Substitutions in a minibinder for a Massilia DUF6968 protein

The target was the DUF6968 domain-containing protein from Massilia sp.

Target sequence: MRTDTPKFIASQSILWLHADGTETMIDARIGEPYQVDTRTWACPAALEGFDGRYPDIFGDGSMQALSLAMRLIATRLGHMLENNAQ

Starting binder sequence: MDFMIILNPDGSVTFKFSGSSENSSSVKSFFLEMFFEMLAEELVEYLAKKGKEDKEEIEEELKEILKVIKEEIEEILS

In silico complex, binder last:
Amino acid sequence: MRTDTPKFIASQSILWLHADGTETMIDARIGEPYQVDTRTWACPAALEGFDGRYPDIFGDGSMQALSLAMRLIATRLGHMLENNAQ
Amino acid sequence: MDFMIILNPDGSVTFKFSGSSENSSSVKSFFLEMFFEMLAEELVEYLAKKGKEDKEEIEEELKEILKVIKEEIEEILS
């Protein structure tokens, strides 16, 4: 992890219903992209209730770092859905 | 709008609006598409407000990101 104090600027929740009747709330969170050096930006991301906080996702611009963070969350949610089909 | 996203035990996904229950369990890509549309809406509000940038320009950039995400999700779930 690169930043200790991420500023999360957007979130969306999923209610995961398990076969035994228990529930898990998963919160997807995207943080404000920030510049780490002259060529590199980083974007905080998390899936709380599932993978937790990810290492910040790097890109060569603020919007690229954001895009890669959103795509990481999408990939992880896609695999979560695939595996939940047990 | 009252919006519910539920991941069911059989691996299906339920997407419901208040007072109506459409977009039932068989379309996981619909769930993720709506999920990211809601997330993107918050991103637009924040980024436009903070940066004094044109809201429509930010919306366009996020729409391209969502298009890529939809294609990737469909690949994973196919």

Nothing was measured in a lab: every structure and every outcome here was a computed prediction.

1. The first round changed binder tyrosine 46 to leucine. On the first helix, the tyrosine had hydrogen-bonded to target Lys7 and Glu32 and rested against Ile9. I'd call the substitution a heavy loser for predicted binding, and the starting design remained the incumbent, the best so far. No reliable bound arrangement emerged, perhaps because leucine offered neither the broad ring nor its hydrogen-bonding hydroxyl.

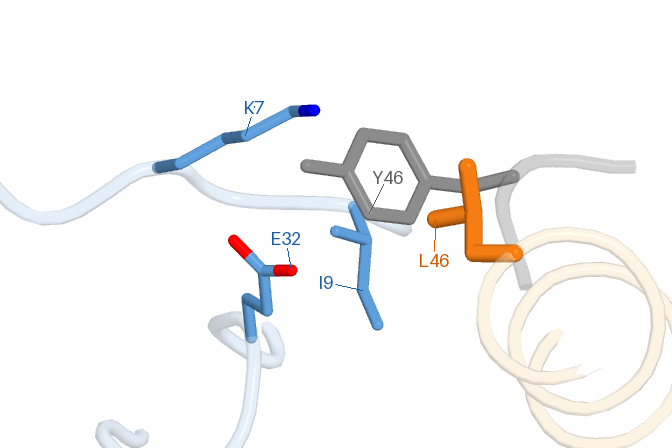
Tyrosine 46 to leucine, with the old side chain gray, the new one orange, and target Lys7, Ile9 and Glu32 blue. These views use one predicted model apiece and draw its polar contacts as dashes; only those that persist from model to model count as bonds in the text.

2. Next came lysine 28 to glutamine and leucine 47 to phenylalanine. The lysine had touched target Leu81, while the leucine only grazed target Ile9 and Leu66. The pair was predicted to make the binder more potent, and this became the incumbent. Gln28 kept the lysine's contact, and Phe47 settled against target Ile9. The larger ring may have filled spare hydrophobic space, though neither substitution was tested alone.

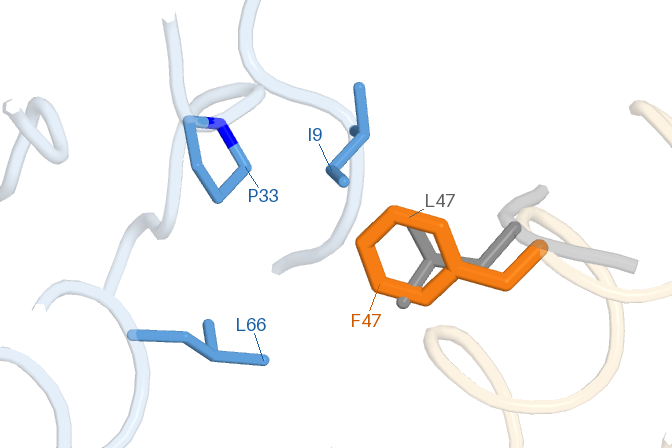
Leucine 47 to phenylalanine, beside target Ile9, Pro33 and Leu66.

3. This round combined phenylalanine 35 to aspartate, phenylalanine 36 to threonine and leucine 39 to isoleucine. The rings had covered a patch including target Ile14, Ile73 and Leu77, and the leucine lay along target Ala10 to Gln12. The variant was predicted to associate far less readily than the incumbent and was dropped. It found no convincing placement, plausibly because small polar groups suited that greasy patch poorly.

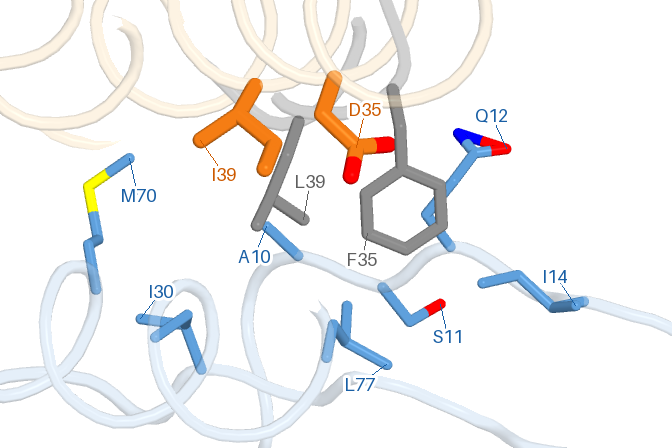
Phenylalanine 35 to aspartate and leucine 39 to isoleucine, overlaid on the earlier pose near target Ala10, Ile14 and Leu77.

4. Phenylalanine 36 to isoleucine replaced the ring facing Ile73, Ala74 and Leu77 on the target's helix. I'd call it a loser for predicted binding by a wide margin, so the incumbent stayed. The complex was too uncertain to interpret. Hydrophobicity alone seemed insufficient: isoleucine branches at its beta carbon, next to the backbone, and may have fitted badly.

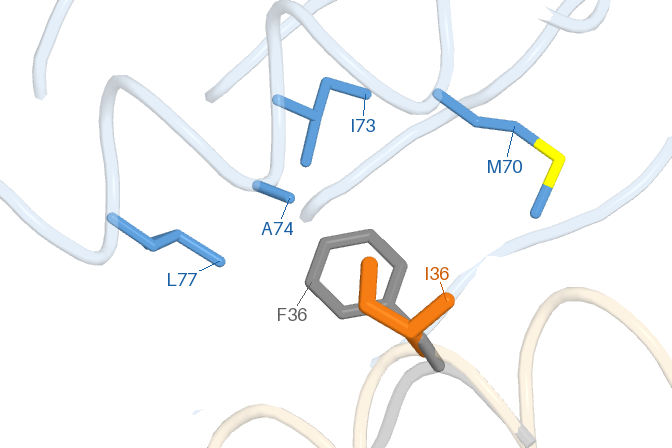
Phenylalanine 36 to isoleucine, facing target Met70, Ile73, Ala74 and Leu77.

5. Glutamine 28 to asparagine shortened a side chain that had leaned on target Leu81. The binder was expected to be about as potent as the incumbent, which was retained. Asn28 made no lasting contact, while binder Val27 reached target Leu81, possibly making up the difference.

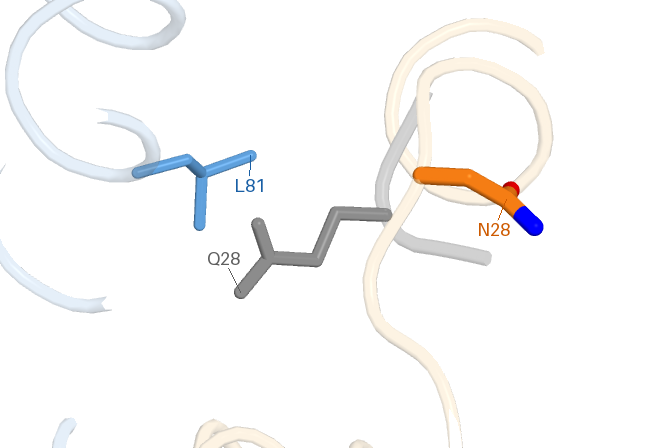
Glutamine 28 to asparagine, near target Leu81.

6. Phenylalanine 36 to methionine again replaced the ring against target Ile73, Ala74 and Leu77. This variant was predicted to associate more readily and became the incumbent. Met36 traded target Leu77 for Met70 and kept the other contacts. Binder Leu62 also reached target Met70, and binder Glu72 met target Thr75. A flexible, unbranched chain probably followed this surface better than either phenylalanine or isoleucine.

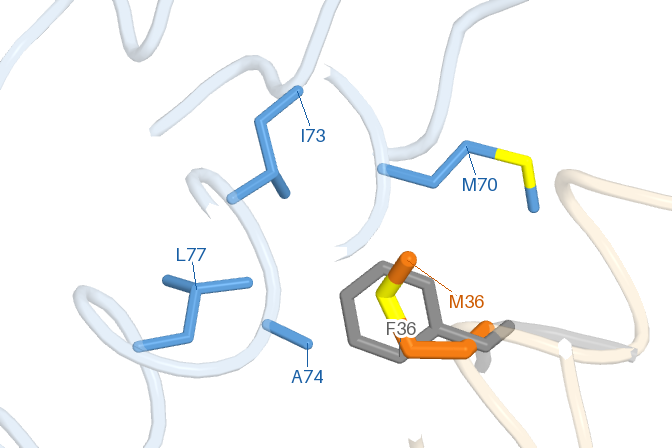
Phenylalanine 36 to methionine, facing target Met70, Ile73, Ala74 and Leu77.

7. Leucine 43 to phenylalanine enlarged a residue nestled among target Ile9, Ala10, Ile30, Leu66 and Met70. I'd call this a major loser for modelled binding, and it was discarded. No dependable complex formed. The pocket, where the target's strands met its helix, may have had no room for a ring.

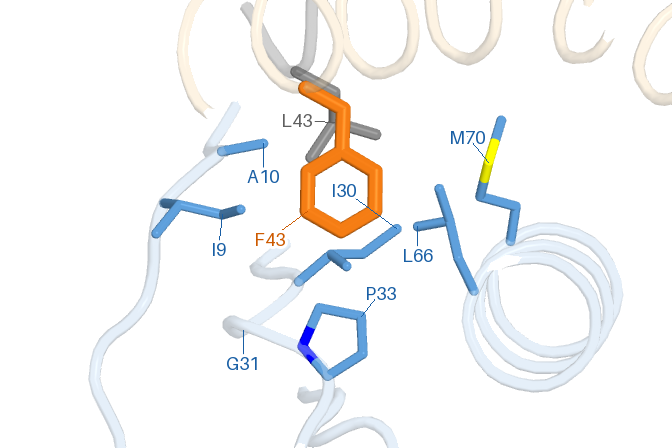
Leucine 43 to phenylalanine, among target Ile9, Ala10, Ile30, Leu66 and Met70.

8. Phenylalanine 35 to methionine came with glutamate 61 to histidine and isoleucine 69 to glutamine. On the target, the ring had spanned Gln12 to Ile14, Ala28 and Leu77, the glutamate touched Met63, and the isoleucine met Met70, Arg71 and Ala74. The set was predicted to leave the binder far less potent and was rejected. Met35 lost target Ser13 and Ala28, His61 kept its partner, and Gln69 hydrogen-bonded to the backbone of target Met70 but lost Ala74. Thinner hydrophobic coverage may have outweighed the new bond.

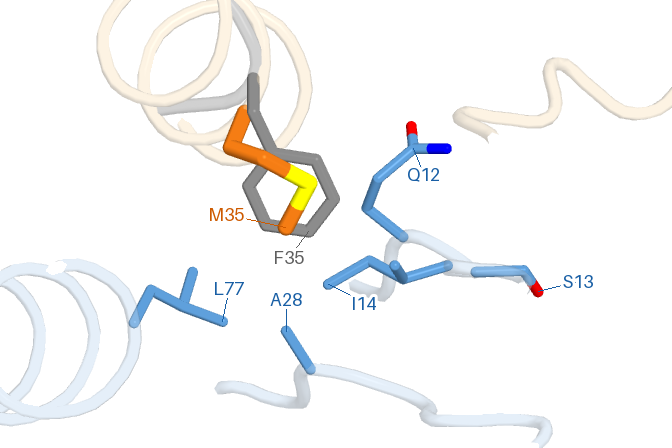
Phenylalanine 35 to methionine, against target Gln12, Ser13, Ile14, Ala28 and Leu77.

9. The binder's second helix received isoleucine 69 to valine, glutamate 72 to aspartate and leucine 77 to phenylalanine. On the target, the isoleucine had touched Met70, Arg71 and Ala74, the glutamate had salt-bridged Arg71, and the leucine had met Leu81 and Glu82. The variant was predicted to associate more readily and took over as incumbent. Val69 lost target Ala74, Asp72 kept the salt bridge, and Phe77 added target Gly78. Strand pairing changed too, as binder Phe15 gained a backbone hydrogen bond to target Leu15 and binder Ile5 lost its own. Either the wider ring or the new pairing could have helped.

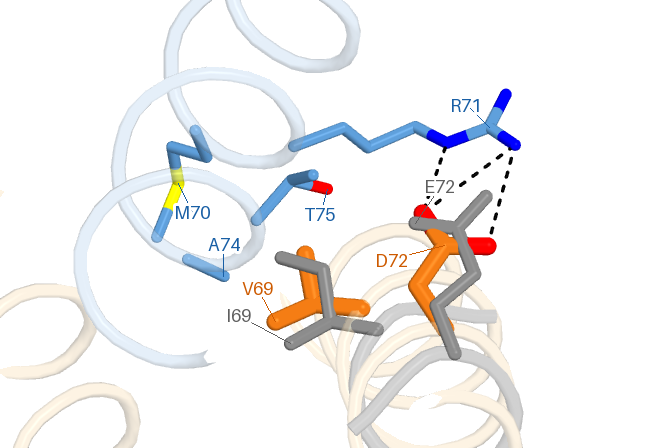
Isoleucine 69 to valine and glutamate 72 to aspartate, near target Met70, Arg71, Ala74 and Thr75.

10. Methionine 4 to leucine joined methionine 38 to asparagine and leucine 39 to isoleucine. Binder Met4 had no consistent partner, Met38 skimmed target Gln12, and Leu39 touched target Ala10, Ser11 and Ile30. I'd call the set neutral for predicted binding, and it was not kept. Leu4 stayed unengaged, while Asn38 hydrogen-bonded to target Gln12 and Ile39 moved against the same residue. Gains and losses may have cancelled.

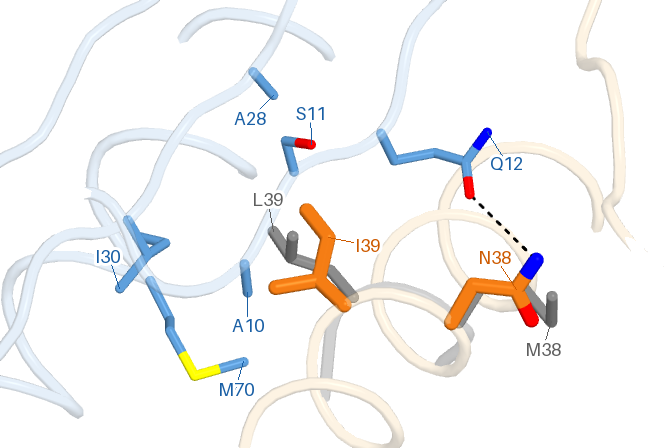
Leucine 39 to isoleucine and methionine 38 to asparagine, near target Ala10, Ser11, Gln12 and Ile30.

11. Phenylalanine 17 to leucine was paired with glutamate 42 to glutamine. Binder Phe17 had made backbone bonds with target Leu15 and Leu17 and touched Trp16 and Leu81; binder Glu42 had bonded to the backbone of target Ser11. Expected potency was about equal, so the incumbent stood. The leucine exchanged target Leu81 for Ile14, and Gln42 added a hydrogen bond to target Gln12. The backbone bonds all survived, which probably cushioned the change.

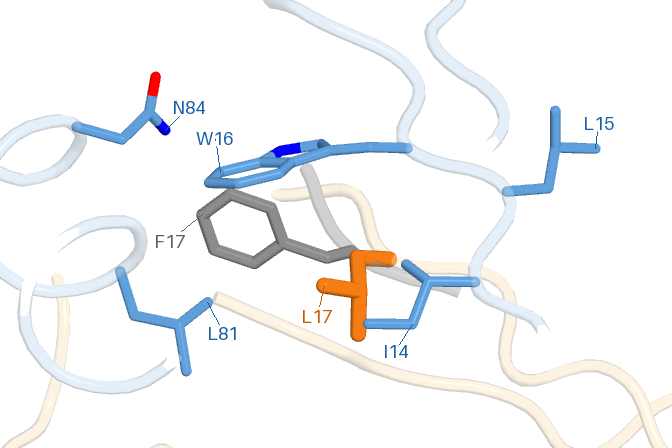
Phenylalanine 17 to leucine, beside target Ile14, Leu15, Trp16 and Leu81.

12. This round tried lysine 50 to histidine, isoleucine 73 to tryptophan and phenylalanine 77 to serine. On the target, the lysine had salt-bridged Glu32, the isoleucine touched Ala74, and the ring covered Gly78, Leu81 and Glu82. The variant was predicted to associate much less readily and was set aside. Trp73 hydrogen-bonded to the backbone of target Ala74, but His50 and Ser77 disengaged and the binder shifted. The lost salt bridge, lost packing and added bulk were all plausible causes.

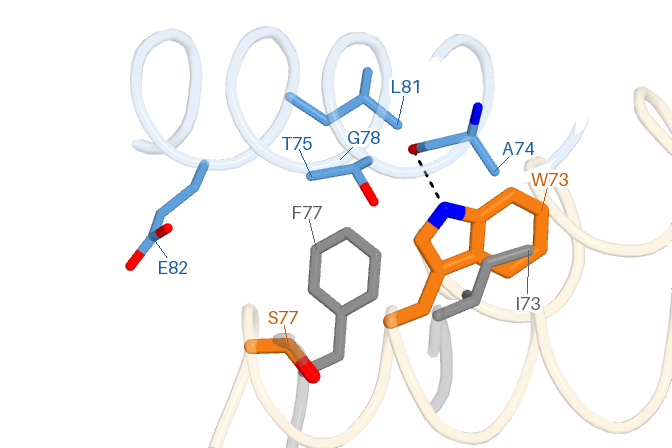
Isoleucine 73 to tryptophan and phenylalanine 77 to serine, along target Ala74, Gly78, Leu81 and Glu82.

13. Glycine 19 to arginine accompanied methionine 36 to valine and phenylalanine 47 to valine. The loop glycine had brushed target Trp16, Leu17 and Gln86, the methionine met target Met70, Ile73 and Ala74, and the ring met target Ile9 and Leu66. I'd call the trio a big loser for predicted binding, and the incumbent held. No trustworthy placement appeared. Valine's branching echoed isoleucine at position 36, though the other substitutions could also have hurt.

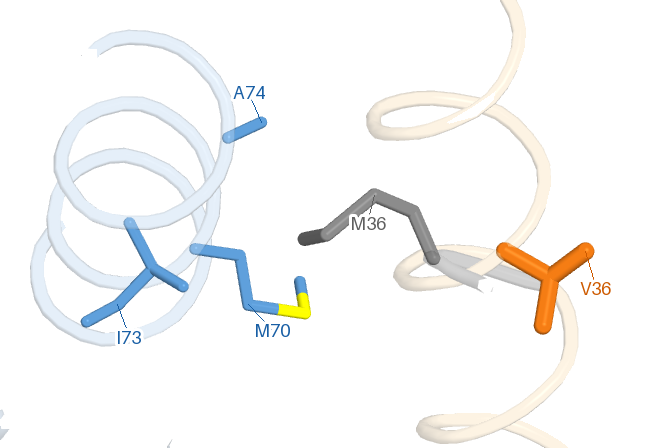
Methionine 36 to valine, facing target Met70, Ile73 and Ala74.

14. Glutamate 42 to glutamine then came alone. The glutamate had touched target Ala10 and bonded to the backbone of Ser11. The binder was predicted to be about equally potent, leaving the incumbent in place. Gln42 preserved both interactions and again bonded to target Gln12, suggesting that the negative charge was dispensable.

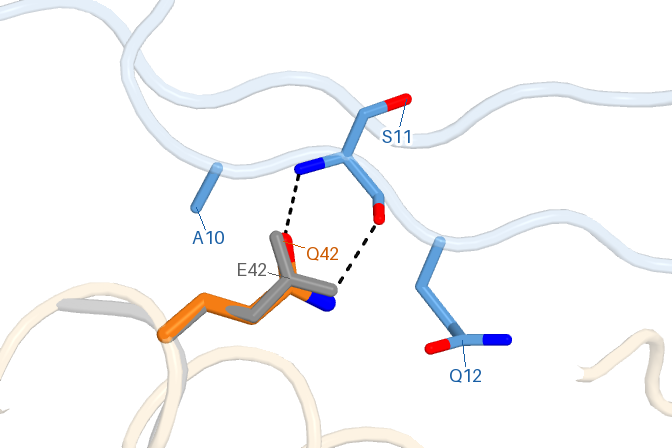
Glutamate 42 to glutamine, beside target Ala10, Ser11 and Gln12.

15. Lysine 16 to arginine came with tyrosine 46 to glutamate. The lysine had rested on target Leu15, and the tyrosine engaged target Lys7, Ile9 and Glu32. The variant was computed to associate far less readily and was dropped. Arg16 had no stable contact, Glu46 kept only target Ile9, and the binder moved, losing its second strand's backbone bonds to target Leu15. As in round 1, removing the tyrosine was a likely cause, perhaps worsened by repulsion from target Glu32.

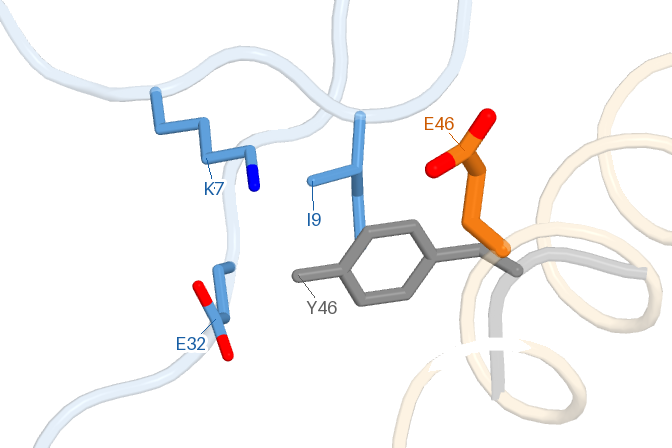
Tyrosine 46 to glutamate, near target Lys7, Ile9 and Glu32.

16. Alanine 40 to proline altered a residue in only glancing contact with target Met70. I'd call it a severe loser for predicted binding, and it went no further. No credible complex emerged. Proline lacks the backbone hydrogen that a helix needs, so it probably distorted the binder's first helix and the contacts along it.

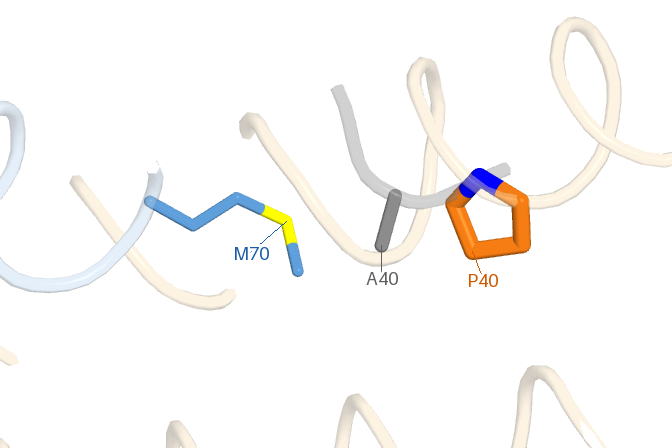
Alanine 40 to proline, near target Met70.

17. Lysine 16 to valine and phenylalanine 17 to tyrosine changed the binder's second strand, where the old side chains had touched target Leu15, Trp16 and Leu81. Modelled potency was about level with the incumbent, which stayed. Val16 added target Leu17, and Tyr17 reproduced the phenylalanine's packing and backbone bonds. Pairing through the backbone again seemed to leave latitude in the side chains.

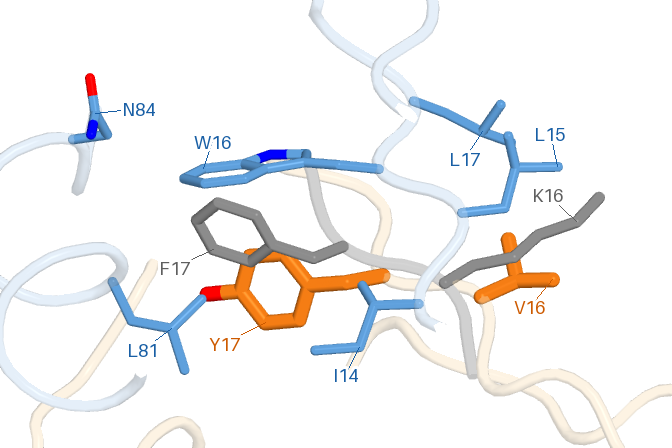
Phenylalanine 17 to tyrosine and lysine 16 to valine, along target Leu15, Trp16, Leu17 and Leu81.

18. Glutamate 42 to aspartate and isoleucine 65 to valine each removed a carbon. The glutamate had engaged target Ala10 and Ser11, and the isoleucine target Leu66, Ser67 and Met70. The variant was predicted to associate about as readily and was not adopted. Asp42 kept its contacts, while Val65 gave up only target Leu66, apparently an affordable loss.

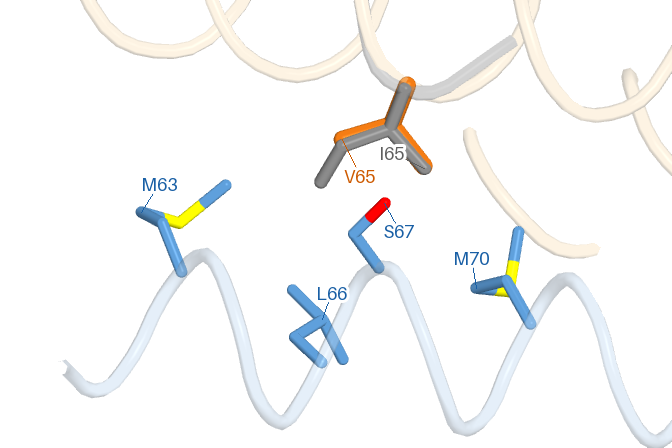
Isoleucine 65 to valine, beside target Met63, Leu66, Ser67 and Met70.

19. Glutamine 28 to threonine was combined with leucine 32 to tyrosine and phenylalanine 47 to histidine. On the target, the glutamine had bonded to the backbone of Leu81, the leucine touched Leu77, and the ring met Ile9 and Leu66. I'd call this a heavy loser for predicted binding, and the incumbent remained. The binder's position was unresolved. Crowding at 32 or polarity at 47 might have contributed, but the effects could not be separated.

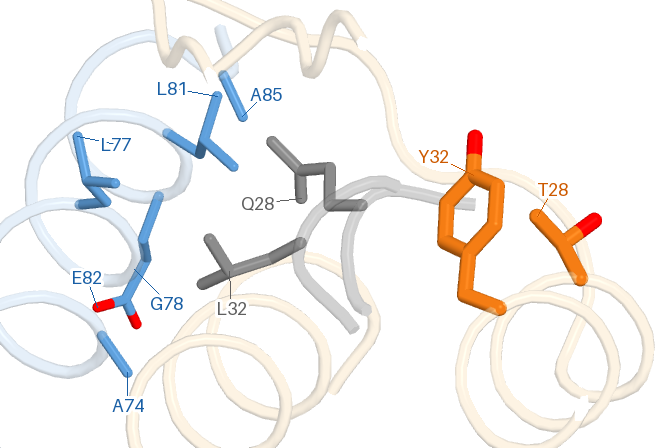
Leucine 32 to tyrosine and glutamine 28 to threonine, overlaid on the earlier pose near target Leu77, Gly78 and Leu81.

The best design came from round 9 and was predicted to bind far better than the start. It carried Gln28 and Phe47 from round 2, Met36 from round 6, and Val69, Asp72 and Phe77 from round 9.

Final binder sequence: MDFMIILNPDGSVTFKFSGSSENSSSVQSFFLEMFMEMLAEELVEYFAKKGKEDKEEIEEELKEILKVVKEDIEEIFS

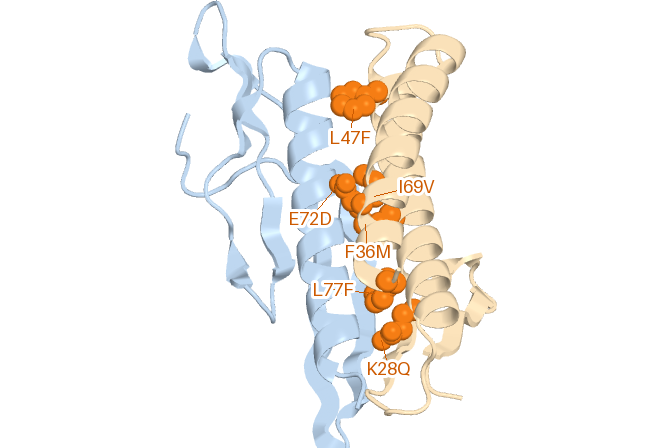
The final complex, with the target pale blue, the binder pale orange, and side chains that differ from the start as orange spheres.

The predictions favored a binder that laid a closely fitted hydrophobic helix between the target's strands and helix. On that binder helix, they preferred phenylalanine at 35, flexible methionine at 36, leucine at 43, and tyrosine at 46 to hydrogen-bond with target Lys7 and Glu32. Binder Phe31, Leu32 and Phe47 extended this face, although the evidence for positions 32, 35 and 47 came only from combined substitutions, and 31 was never varied.

On the binder's second helix, the favored design had compact hydrophobic residues at 65, 69 and 73, an acid at 72 facing target Arg71, and a ring at 77 against target Leu81. Its second strand paired through the backbone with target Leu15 and Leu17. Binder position 17 accepted phenylalanine, leucine or tyrosine, and 42 accepted glutamate, glutamine or aspartate, each bonding to target Ser11.

The predictions argued against beta-branched residues at 36, a ring at 43, proline at 40 and removal of Tyr46. Combinations that put polar residues in place of the phenylalanines at 35, 47 or 77 also fared badly, and extra hydrogen bonds to target Gln12 brought no clear predicted gain.